The target is PhnH, a phosphonate metabolism protein from Thermus.

Target sequence: MNLHVPAEERRTQRTFRALLEAMAYPSRVFPLKASSPKEALLRVAETLVDGRVALHAPAHLASALAHRGVRVVPPEEADYVFLEDAAGLENLLPRVRLGHPLAPEEGATLVVAAPLGRGPLLRARGPGIPGEASFRLQVPLGVWPLRESLLSFPLGFDLILVDGRGVLALPRTVEVRPWDT

Starting minibinder sequence: MDDDDEKWDELREKFIDFFADNYYLLASRNGGLHSLPFYIEALLAAGPDDPEFKEIFKKALERFKKEMEKIGKEFGNEEYEELREILEELMKL

This is the structural model for those sequences.
């Protein structure tokens, strides 16, 4: 069915597959064709964001997507929240949508640029992880206990972390802790 | 691993493949269900033996199936039938 898909659509299809695989196999890094964190955010945004979704993002990313008729909103109203680095996460997480018991999928998806494979060591358990996984993310350690305090399955939000190498996802179904806790 | 675990793995890969190959058709027509594929994939990773997810999973699939039925008249019947078969098999588990 995709034999006549334009090159841009093939790029976004590959990006979408990487995002789905990252969600299916949390803690693992899947390749994303980007040369910088800003480009990685754009690759994800061009794949996920259209005029039907509410977006919270840095102004330059929103401007790059303006031709799609995007709705730019505060975090409390956003379907997708884009951050250029993880430093803002602790202030932002209490503000994002957690979804509804009747529609838990309306919880926010956050896409955050952060170095993968560097920074504090973390451990994770949950669906898609055999036993326990360990990995490094350059994300302030206070984010993880805050995230755990906000999540109450099926309510919550999903995290997608990107850098110039790839994407790693931490869905709401996955418990994440700093290594020594 | 029993037959149900292998069946879940197969259906999960078919779900990923289907969405990756057809996401523009589904997403552009699916309005407010922009996060539902990720949510369903996270639930699929939990598998059929996790009773905490089972009822939530079936309700999410029913909502998704309803939205896909609205879209099915705009697709060719072939794409909709493939998706419907995947969803129906998931609903049986």
């Amino acid at each position: 069915m995709n034999l006549h898909v334009p090159a841009e659509e093939r790029r976004t299809q590959r990006t979408f597959r990487a995002l789905l695989e990252a969600m299916a196999y949390p803690s693992r890094v899947f390749p994303l064709k980007a040369s910088s964190p800003k480009e990685a955010l754009l690759r994800v945004a061009e794949t996920l964001v259209d005029g039907r979704v509410a977006l919270h993002a840095p102004a330059h990313l929103a401007s790059a997507l303006a031709h799609r008729g995007v709705r730019v909103v505060p975090p409390e109203e956003a379907d997708y929240v884009f951050l250029e680095d993880a430093a803002g996460l602790e202030n932002l997480l209490p503000r994002v949508r957690l979804g509804h018991p009747l529609a838990p999928e309306e919880g926010a998806t956050l896409v955050v640029a952060a170095p993968l494979g560097r920074g504090p060591l973390l451990r994770a358990r949950g669906p898609g992880i055999p036993g326990e996984a360990s990995f490094r993310l350059q994300v302030p350690l206070g984010v993880w206990p805050l995230r755990e305090s906000l999540l109450s399955f099926p309510l919550g939000f999903d995290l997608i972390l990107v850098d110039g190498r790839g994407v790693l996802a931490l869905p709401r179904t996955v418990e994440v802790r700093p290594w020594d806790t | 691993m029993d037959d149900d675990d292998e069946k879940w793995d197969e259906l999960r890969e078919k779900f990923i493949d289907f969405f990756a190959d057809n996401y523009y058709l589904l997403a552009s027509r699916n309005g407010g269900l922009h996060s539902l594929p990720f949510y369903i994939e996270a639930l699929l990773a939990a598998g059929p033996d996790d009773p905490e997810f089972k009822e939530i999973f079936k309700k999410a699939l029913e909502r998704f199936k309803k939205e896909m039925e609205k879209i099915g008249k705009e697709f060719g019947n072939e794409e909709y039938e493939e998706l419907r078969e995947i969803l129906e098999e998931l609903m049986k588990l």

Every structure and binding outcome here is computed, and none has been measured.

Q: Do the binder mutations A42D and A45N weaken predicted binding to the target?

A: No, they strengthen it, and both are carried forward. In the binder's second helix, Ala42 only grazes the target, whereas Asp42 rests against target Pro171 and Thr173 and hydrogen-bonds to the latter. Asn45 keeps alanine's contact with target Pro127, reaches Gly128, and hydrogen-bonds to the backbone of target Met23 and Ala24. These short polar side chains probably gain enough to offset placing Asp42 near the like charge of target Asp158.

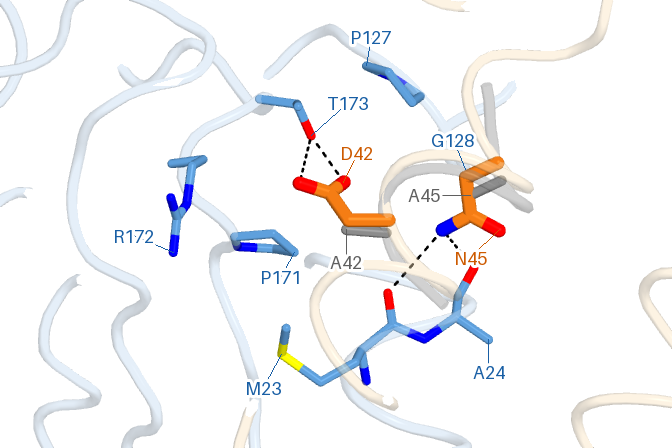
A42D and A45N near target Met23, Ala24, Pro127 and Thr173, with old side chains gray, new ones orange and target residues blue. Only one of the repeated predictions is pictured each time, with dashes for its possible hydrogen bonds; some don't hold up in repeat predictions, and the text doesn't count them.

Q: Do D17P, A20L and F38M leave predicted binding better or worse than in the best design so far?

A: Far worse, with no reliable pose, so they are dropped. Binder Phe38 had rested on a hydrophobic patch of target Phe16, Leu19, Leu20, Met23 and Leu48, which flexible methionine may fill less well. Proline could also disrupt the binder's first helix, and leucine could crowd target Arg17, where Ala20 sat. The three effects cannot be separated.

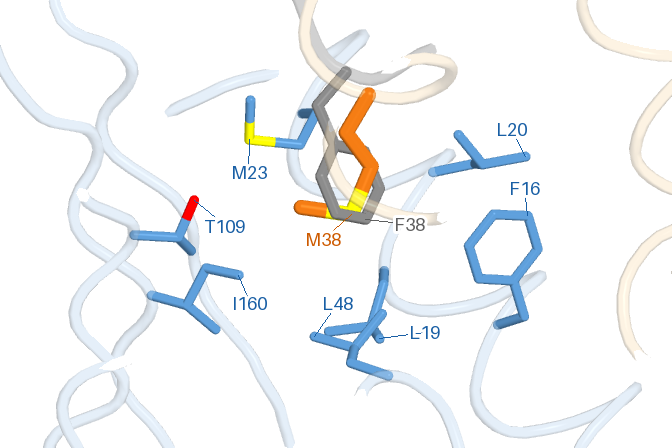
F38M beside target Phe16, Leu19, Leu20, Met23 and Leu48.

Q: Would you rate L43M with I56L as positive, negative or null for predicted affinity?

A: Negative, most likely, and neither is kept. Binder residue 43, in the second helix, still touches target Phe153, and residue 56, in the third, still touches Phe153 and Pro154. Elsewhere, binder Glu13 loses its hydrogen bond to target Tyr25, and binder Tyr39 leaves target Arg172. The altered hydrophobic shapes may shift how the helices sit.

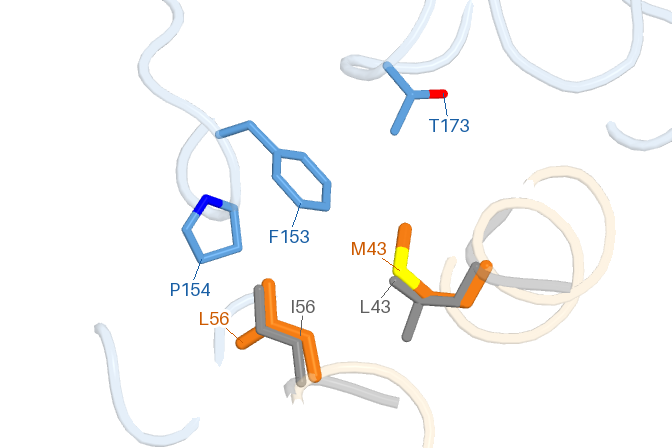
L43M and I56L beside target Phe153, Pro154 and Thr173.

Q: Is predicted binding up, down or flat after Y39H and N45M?

A: Sharply down, so the pair is discarded. The variant has no dependable pose, leaving only the old contacts to reason from. Methionine cannot reproduce the side-chain hydrogen bonds from binder Asn45 to the target backbone. Histidine offers a smaller, more polar ring where binder Tyr39 lay against target Pro104, Glu105 and Arg172. Either could matter.

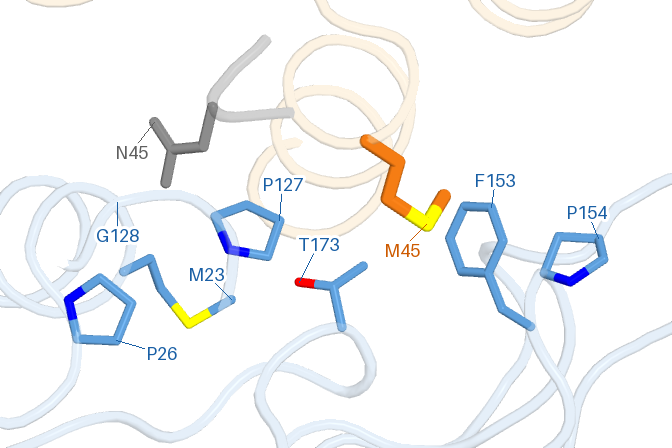
N45M near target Met23, Pro127 and Gly128, with the variant laid onto the earlier design's pose.

Q: Is the R29I variant a predicted improvement over the best design so far?

A: No, it is a large step backward, and arginine stays. In the binder's first helix, Arg29 only brushes target Glu9, and Ile29 only brushes target Arg52. Binder Asp21 also loses its salt bridge to target Arg17. Removing an exposed positive charge may unsettle the pose, but these contacts do not explain so large a fall.

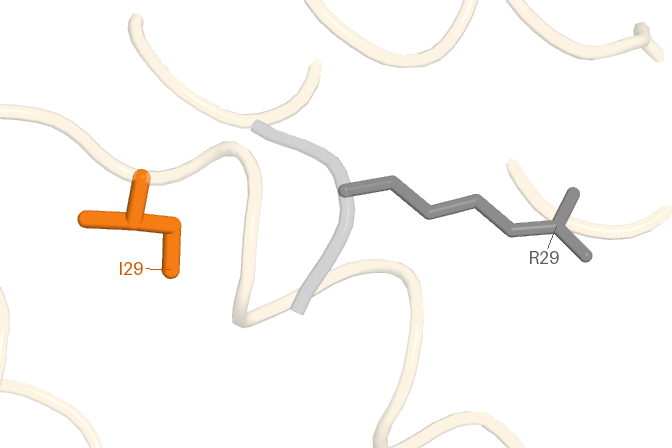
R29I, with the old binder laid onto the new pose and no target residue close enough to draw.

Q: If we make Y39F, E41V and R63K, do we lose predicted affinity?

A: No, we gain it, and this becomes the best design so far. Binder Phe39 keeps tyrosine's contacts with target Pro104, Glu105 and Arg172, so the hydroxyl seems dispensable. Binder Val41 replaces a charge beside target Met23 and Ala24, plausibly suiting that nonpolar surface, though it no longer reaches Leu20. Binder Lys63 retains the salt bridge to target Glu105 but gives up arginine's hydrogen bond to the Leu102 backbone. The gain belongs to the set.

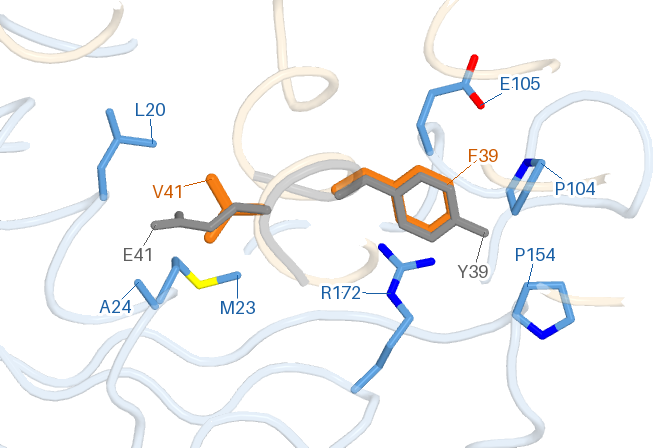
Y39F and E41V near target Met23, Ala24, Pro104, Glu105 and Arg172.

Q: Do F39D and E79L make this a weaker binder in the prediction?

A: Yes, much weaker, and both are rejected. Binder Asp39 loses the ring's contacts with target Pro104 and Arg172 and places a negative charge by Glu105. Nearby, binder Ser35 and Leu36 also let go of target Glu105. In the binder's fourth helix, Leu79 gives up only a faint touch on the target's first residues, so position 39 is the likelier cause.

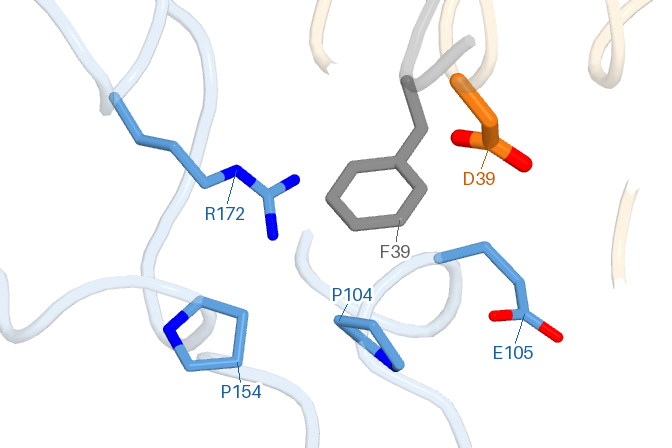
F39D beside target Pro104, Glu105 and Arg172.

Q: Is the binder expected to bind better or worse with L25Y and E79D?

A: Neither; binding looks about equal, and the pair is not adopted. Binder position 25, in the first helix, has no persistent target contact as leucine or tyrosine. Binder Asp79 loses glutamate's glancing contact with target Met1 and Asn2, which suggests that it contributes little.

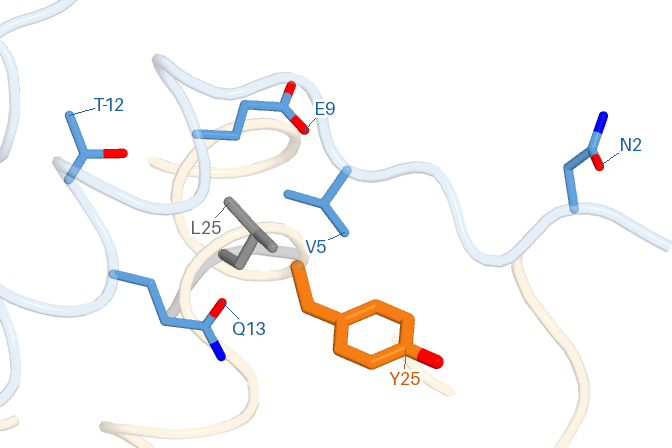
L25Y near target Glu9, Thr12 and Gln13.

Q: Are A20G and S35K positive, negative or null for predicted affinity?

A: Positive, most likely, and both are kept. Early in the binder's second helix, Ser35 had hydrogen-bonded to the backbone of target Glu105. The longer Lys35 lies against target Asp79 and Tyr80 and bonds to the backbones of Asp79 and Gly107, an acidic, oxygen-rich site that should suit its amine. Binder Gly20 trades alanine's contact with target Arg17 for a backbone hydrogen bond to Gln13, perhaps letting the helix sit closer. Either mutation may contribute.

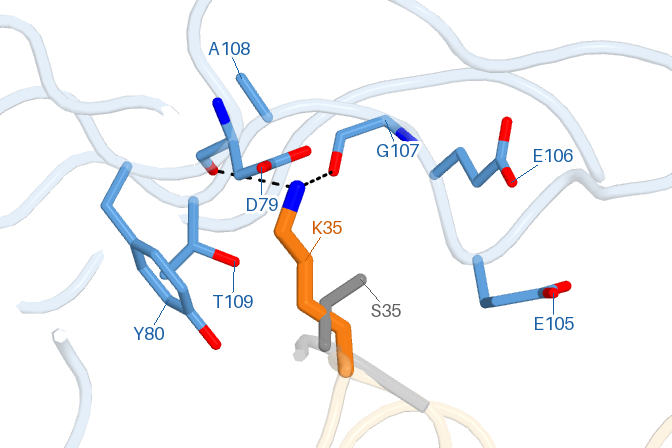
S35K among target Asp79, Tyr80, Glu105 and Gly107.

Q: Up, down or flat: where does predicted binding go after L26G?

A: Flat, and Leu26 remains. Neither residue at this position in the binder's first helix holds a lasting target contact. Binder Tyr23 loses its packing and hydrogen bond with target Thr47, apparently at little cost.

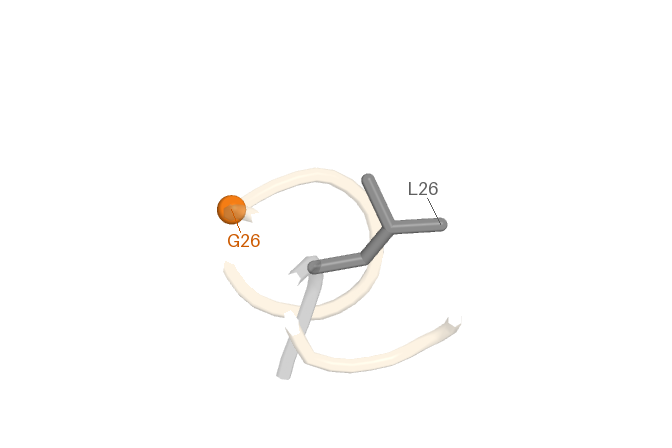
L26G, with no target residue close enough to draw.

Q: Is F53A expected to improve on the best design so far?

A: No, it is on par and is not carried forward. In the binder's third helix, Phe53 touches target Phe153 and Thr173, while Ala53 reaches only Phe153. A large ring seems unnecessary here, perhaps because binder Leu43 and Ile56 also cover target Phe153.

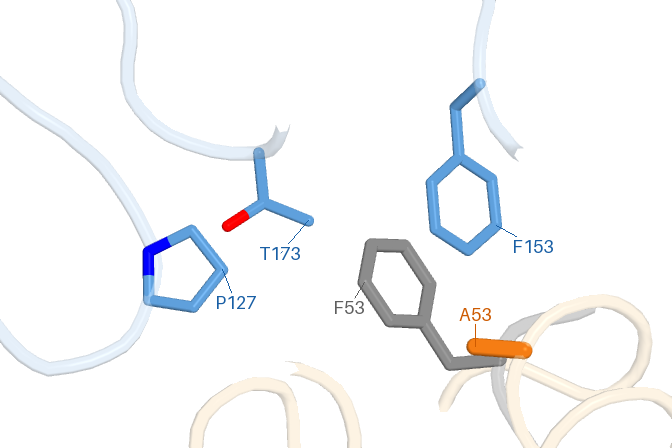
F53A near target Pro127, Phe153 and Thr173.

Q: Do G20T and E52D cost us predicted affinity?

A: Yes, it falls, so we keep neither. Binder Thr20 retains the backbone bond to target Gln13 and adds packing and a hydrogen bond with Arg17, but binder Arg12 loses its bond to the target Ala24 backbone. Binder Asp52 loses glutamate's light touch on target Phe153. A branched residue at 20 may displace the first helix, so new local contacts need not help overall.

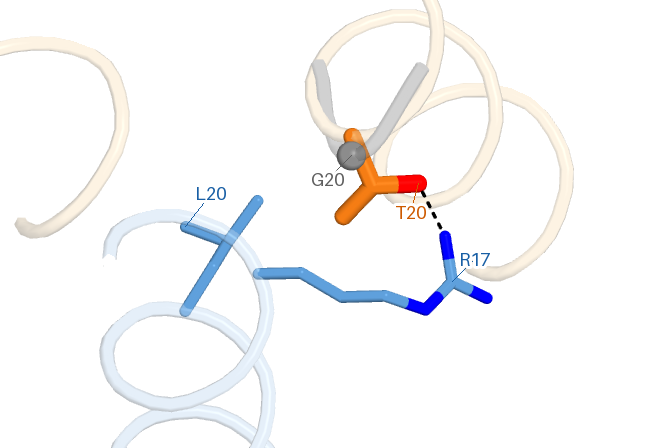
G20T beside target Arg17 and Leu20.

Q: Does F19N weaken the predicted interaction?

A: No, it strengthens it, and Asn19 joins the best design so far. In the binder's first helix, Phe19 lay against target Phe16, which Asn19 hardly reaches. Binder Tyr24 now packs against target Phe16 and Thr12 and hydrogen-bonds to Thr12, while binder Tyr23 leaves target Thr47. Removing the bulky ring may let the helix settle into a better fit.

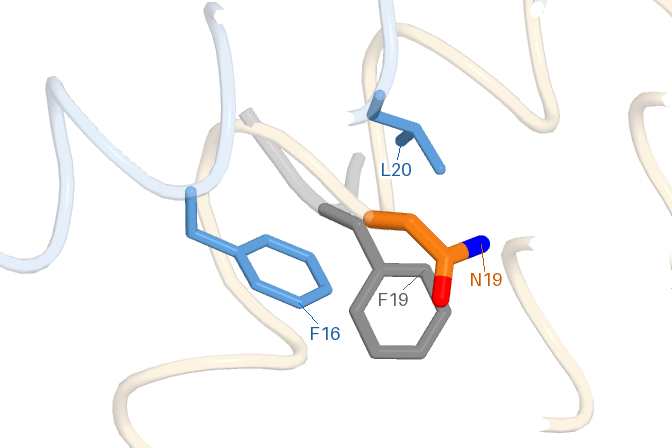
F19N near target Phe16 and Leu20.

Q: Do I16Y and Y23L leave predicted binding better or worse?

A: Far worse, and both are dropped. Binder Tyr16 touches target Ala24 as isoleucine did, but binder Leu23 largely loses tyrosine's contact with target Phe16. Hydrogen bonds from binder Arg12 to target Ala24 and from binder Gly31 to target Arg52 also disappear. Extra bulk at 16, the missing ring at 23, or both may unseat the first helix.

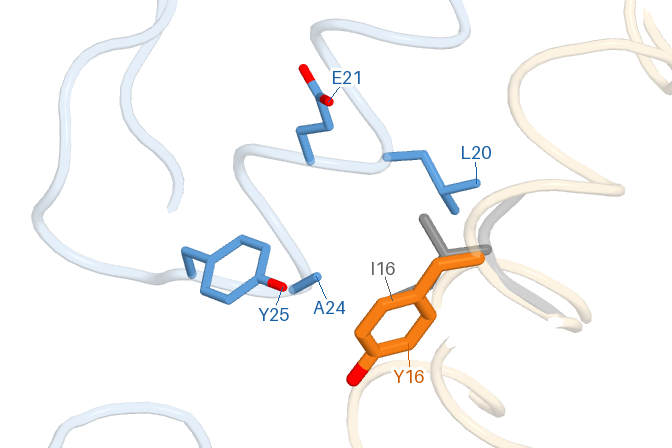
I16Y near target Leu20, Glu21, Ala24 and Tyr25.

Q: Would you call N30G with L93F positive, negative or null for predicted affinity?

A: Positive, most likely, and both are carried forward. Neither binder position, 30 in the first helix or 93 at the chain's end, makes sustained target contact before or after. Binder Asp17 gains a backbone hydrogen bond with target Arg17. Glycine might ease the turn into the following loop, but the contacts give no clear explanation.

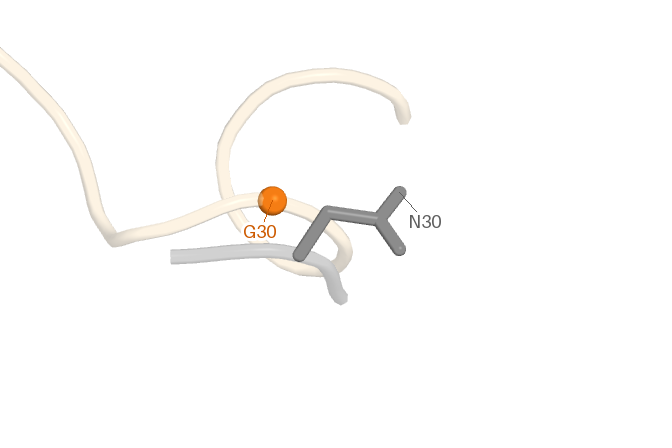
N30G, with no target residue close enough to draw.

Q: Does predicted binding go up, down or stay flat after Y23V, G32I and G76N?

A: Down, so all three are set aside. Binder Val23 still touches target Phe16 and adds Gln13, loop residue Ile32 reaches target Asp79, and binder Asn76 has no stable target contact. However, binder Asp17, Tyr24 and Gly31 lose hydrogen bonds to target Arg17, Thr12 and Arg52, respectively. Replacing a flexible loop glycine or the ring at 23 may disturb this region.

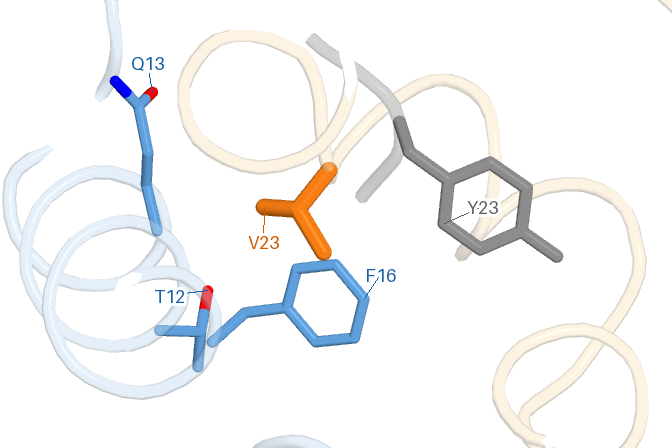
Y23V beside target Thr12, Gln13 and Phe16.

Q: Is the variant with F38Y and F53W a predicted improvement?

A: No, it is a step backward and is not kept. Binder Tyr38 meets the same hydrophobic target patch as phenylalanine but brings a hydroxyl that may be costly to bury. The larger binder Trp53 adds contact with target Pro127. Meanwhile, binder Val41 and Asn45 lose their hold on target Met23, suggesting that added bulk nudges the second helix away.

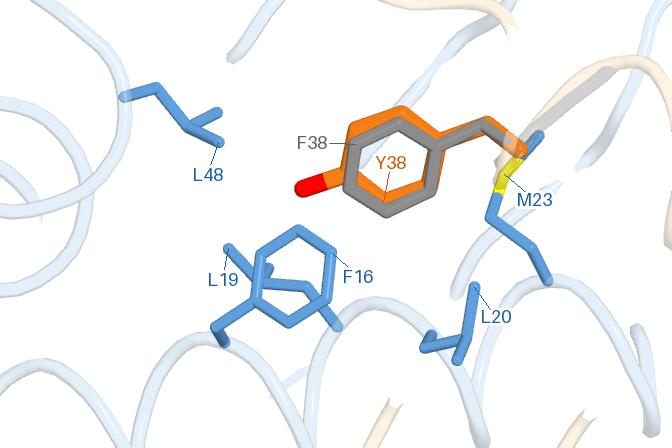
F38Y against target Phe16, Leu19, Leu20, Met23 and Leu48.

The best design overall carries F19N, A20G, N30G, S35K, Y39F, E41V, A42D, A45N, R63K and L93F. It is predicted to bind far better than the starting design, with a confidently modelled interface.

Final sequence: MDDDDEKWDELREKFIDFNGDNYYLLASRGGGLHKLPFFIVDLLNAGPDDPEFKEIFKKALEKFKKEMEKIGKEFGNEEYEELREILEELMKF

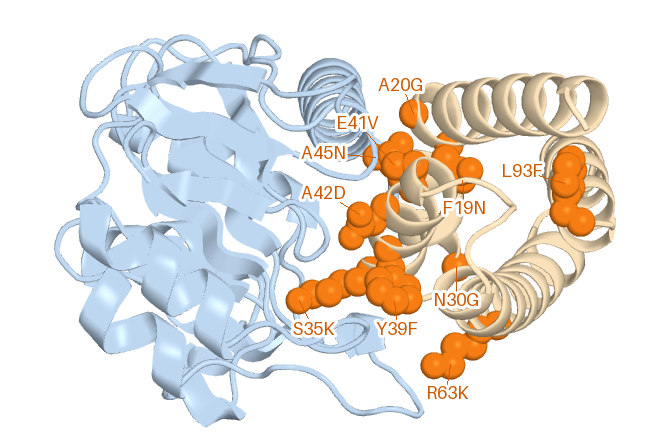
The final complex, with the target pale blue, the binder pale orange and side chains that differ from the start as orange spheres.

The predictions favor a second helix that combines hydrophobic packing with well-placed polar groups. Binder Phe38 covers the target patch around Phe16 and Met23, Phe39 lies against target Pro104 and Arg172, and Val41 meets target Ala24. Short polar residues at binder positions 42 and 45 bond to target Thr173 and the Met23–Ala24 backbone. Lysines at binder positions 35 and 63 suit the acidic surroundings of target Asp79 and Glu105, while binder Leu43 and Ile56 cover target Phe153.

In the binder's first helix, the predictions favor Asn19, a tiny residue at 20, tyrosines at 23 and 24 against target Phe16, and acidic residues at 17 and 21 facing target Arg17. They disfavor isoleucine in place of binder Arg29. They also caution against replacing binder Phe38 or Asn45, putting an acid at 39, or adding bulk at 16 or 20, though those mutations were tested only in combination.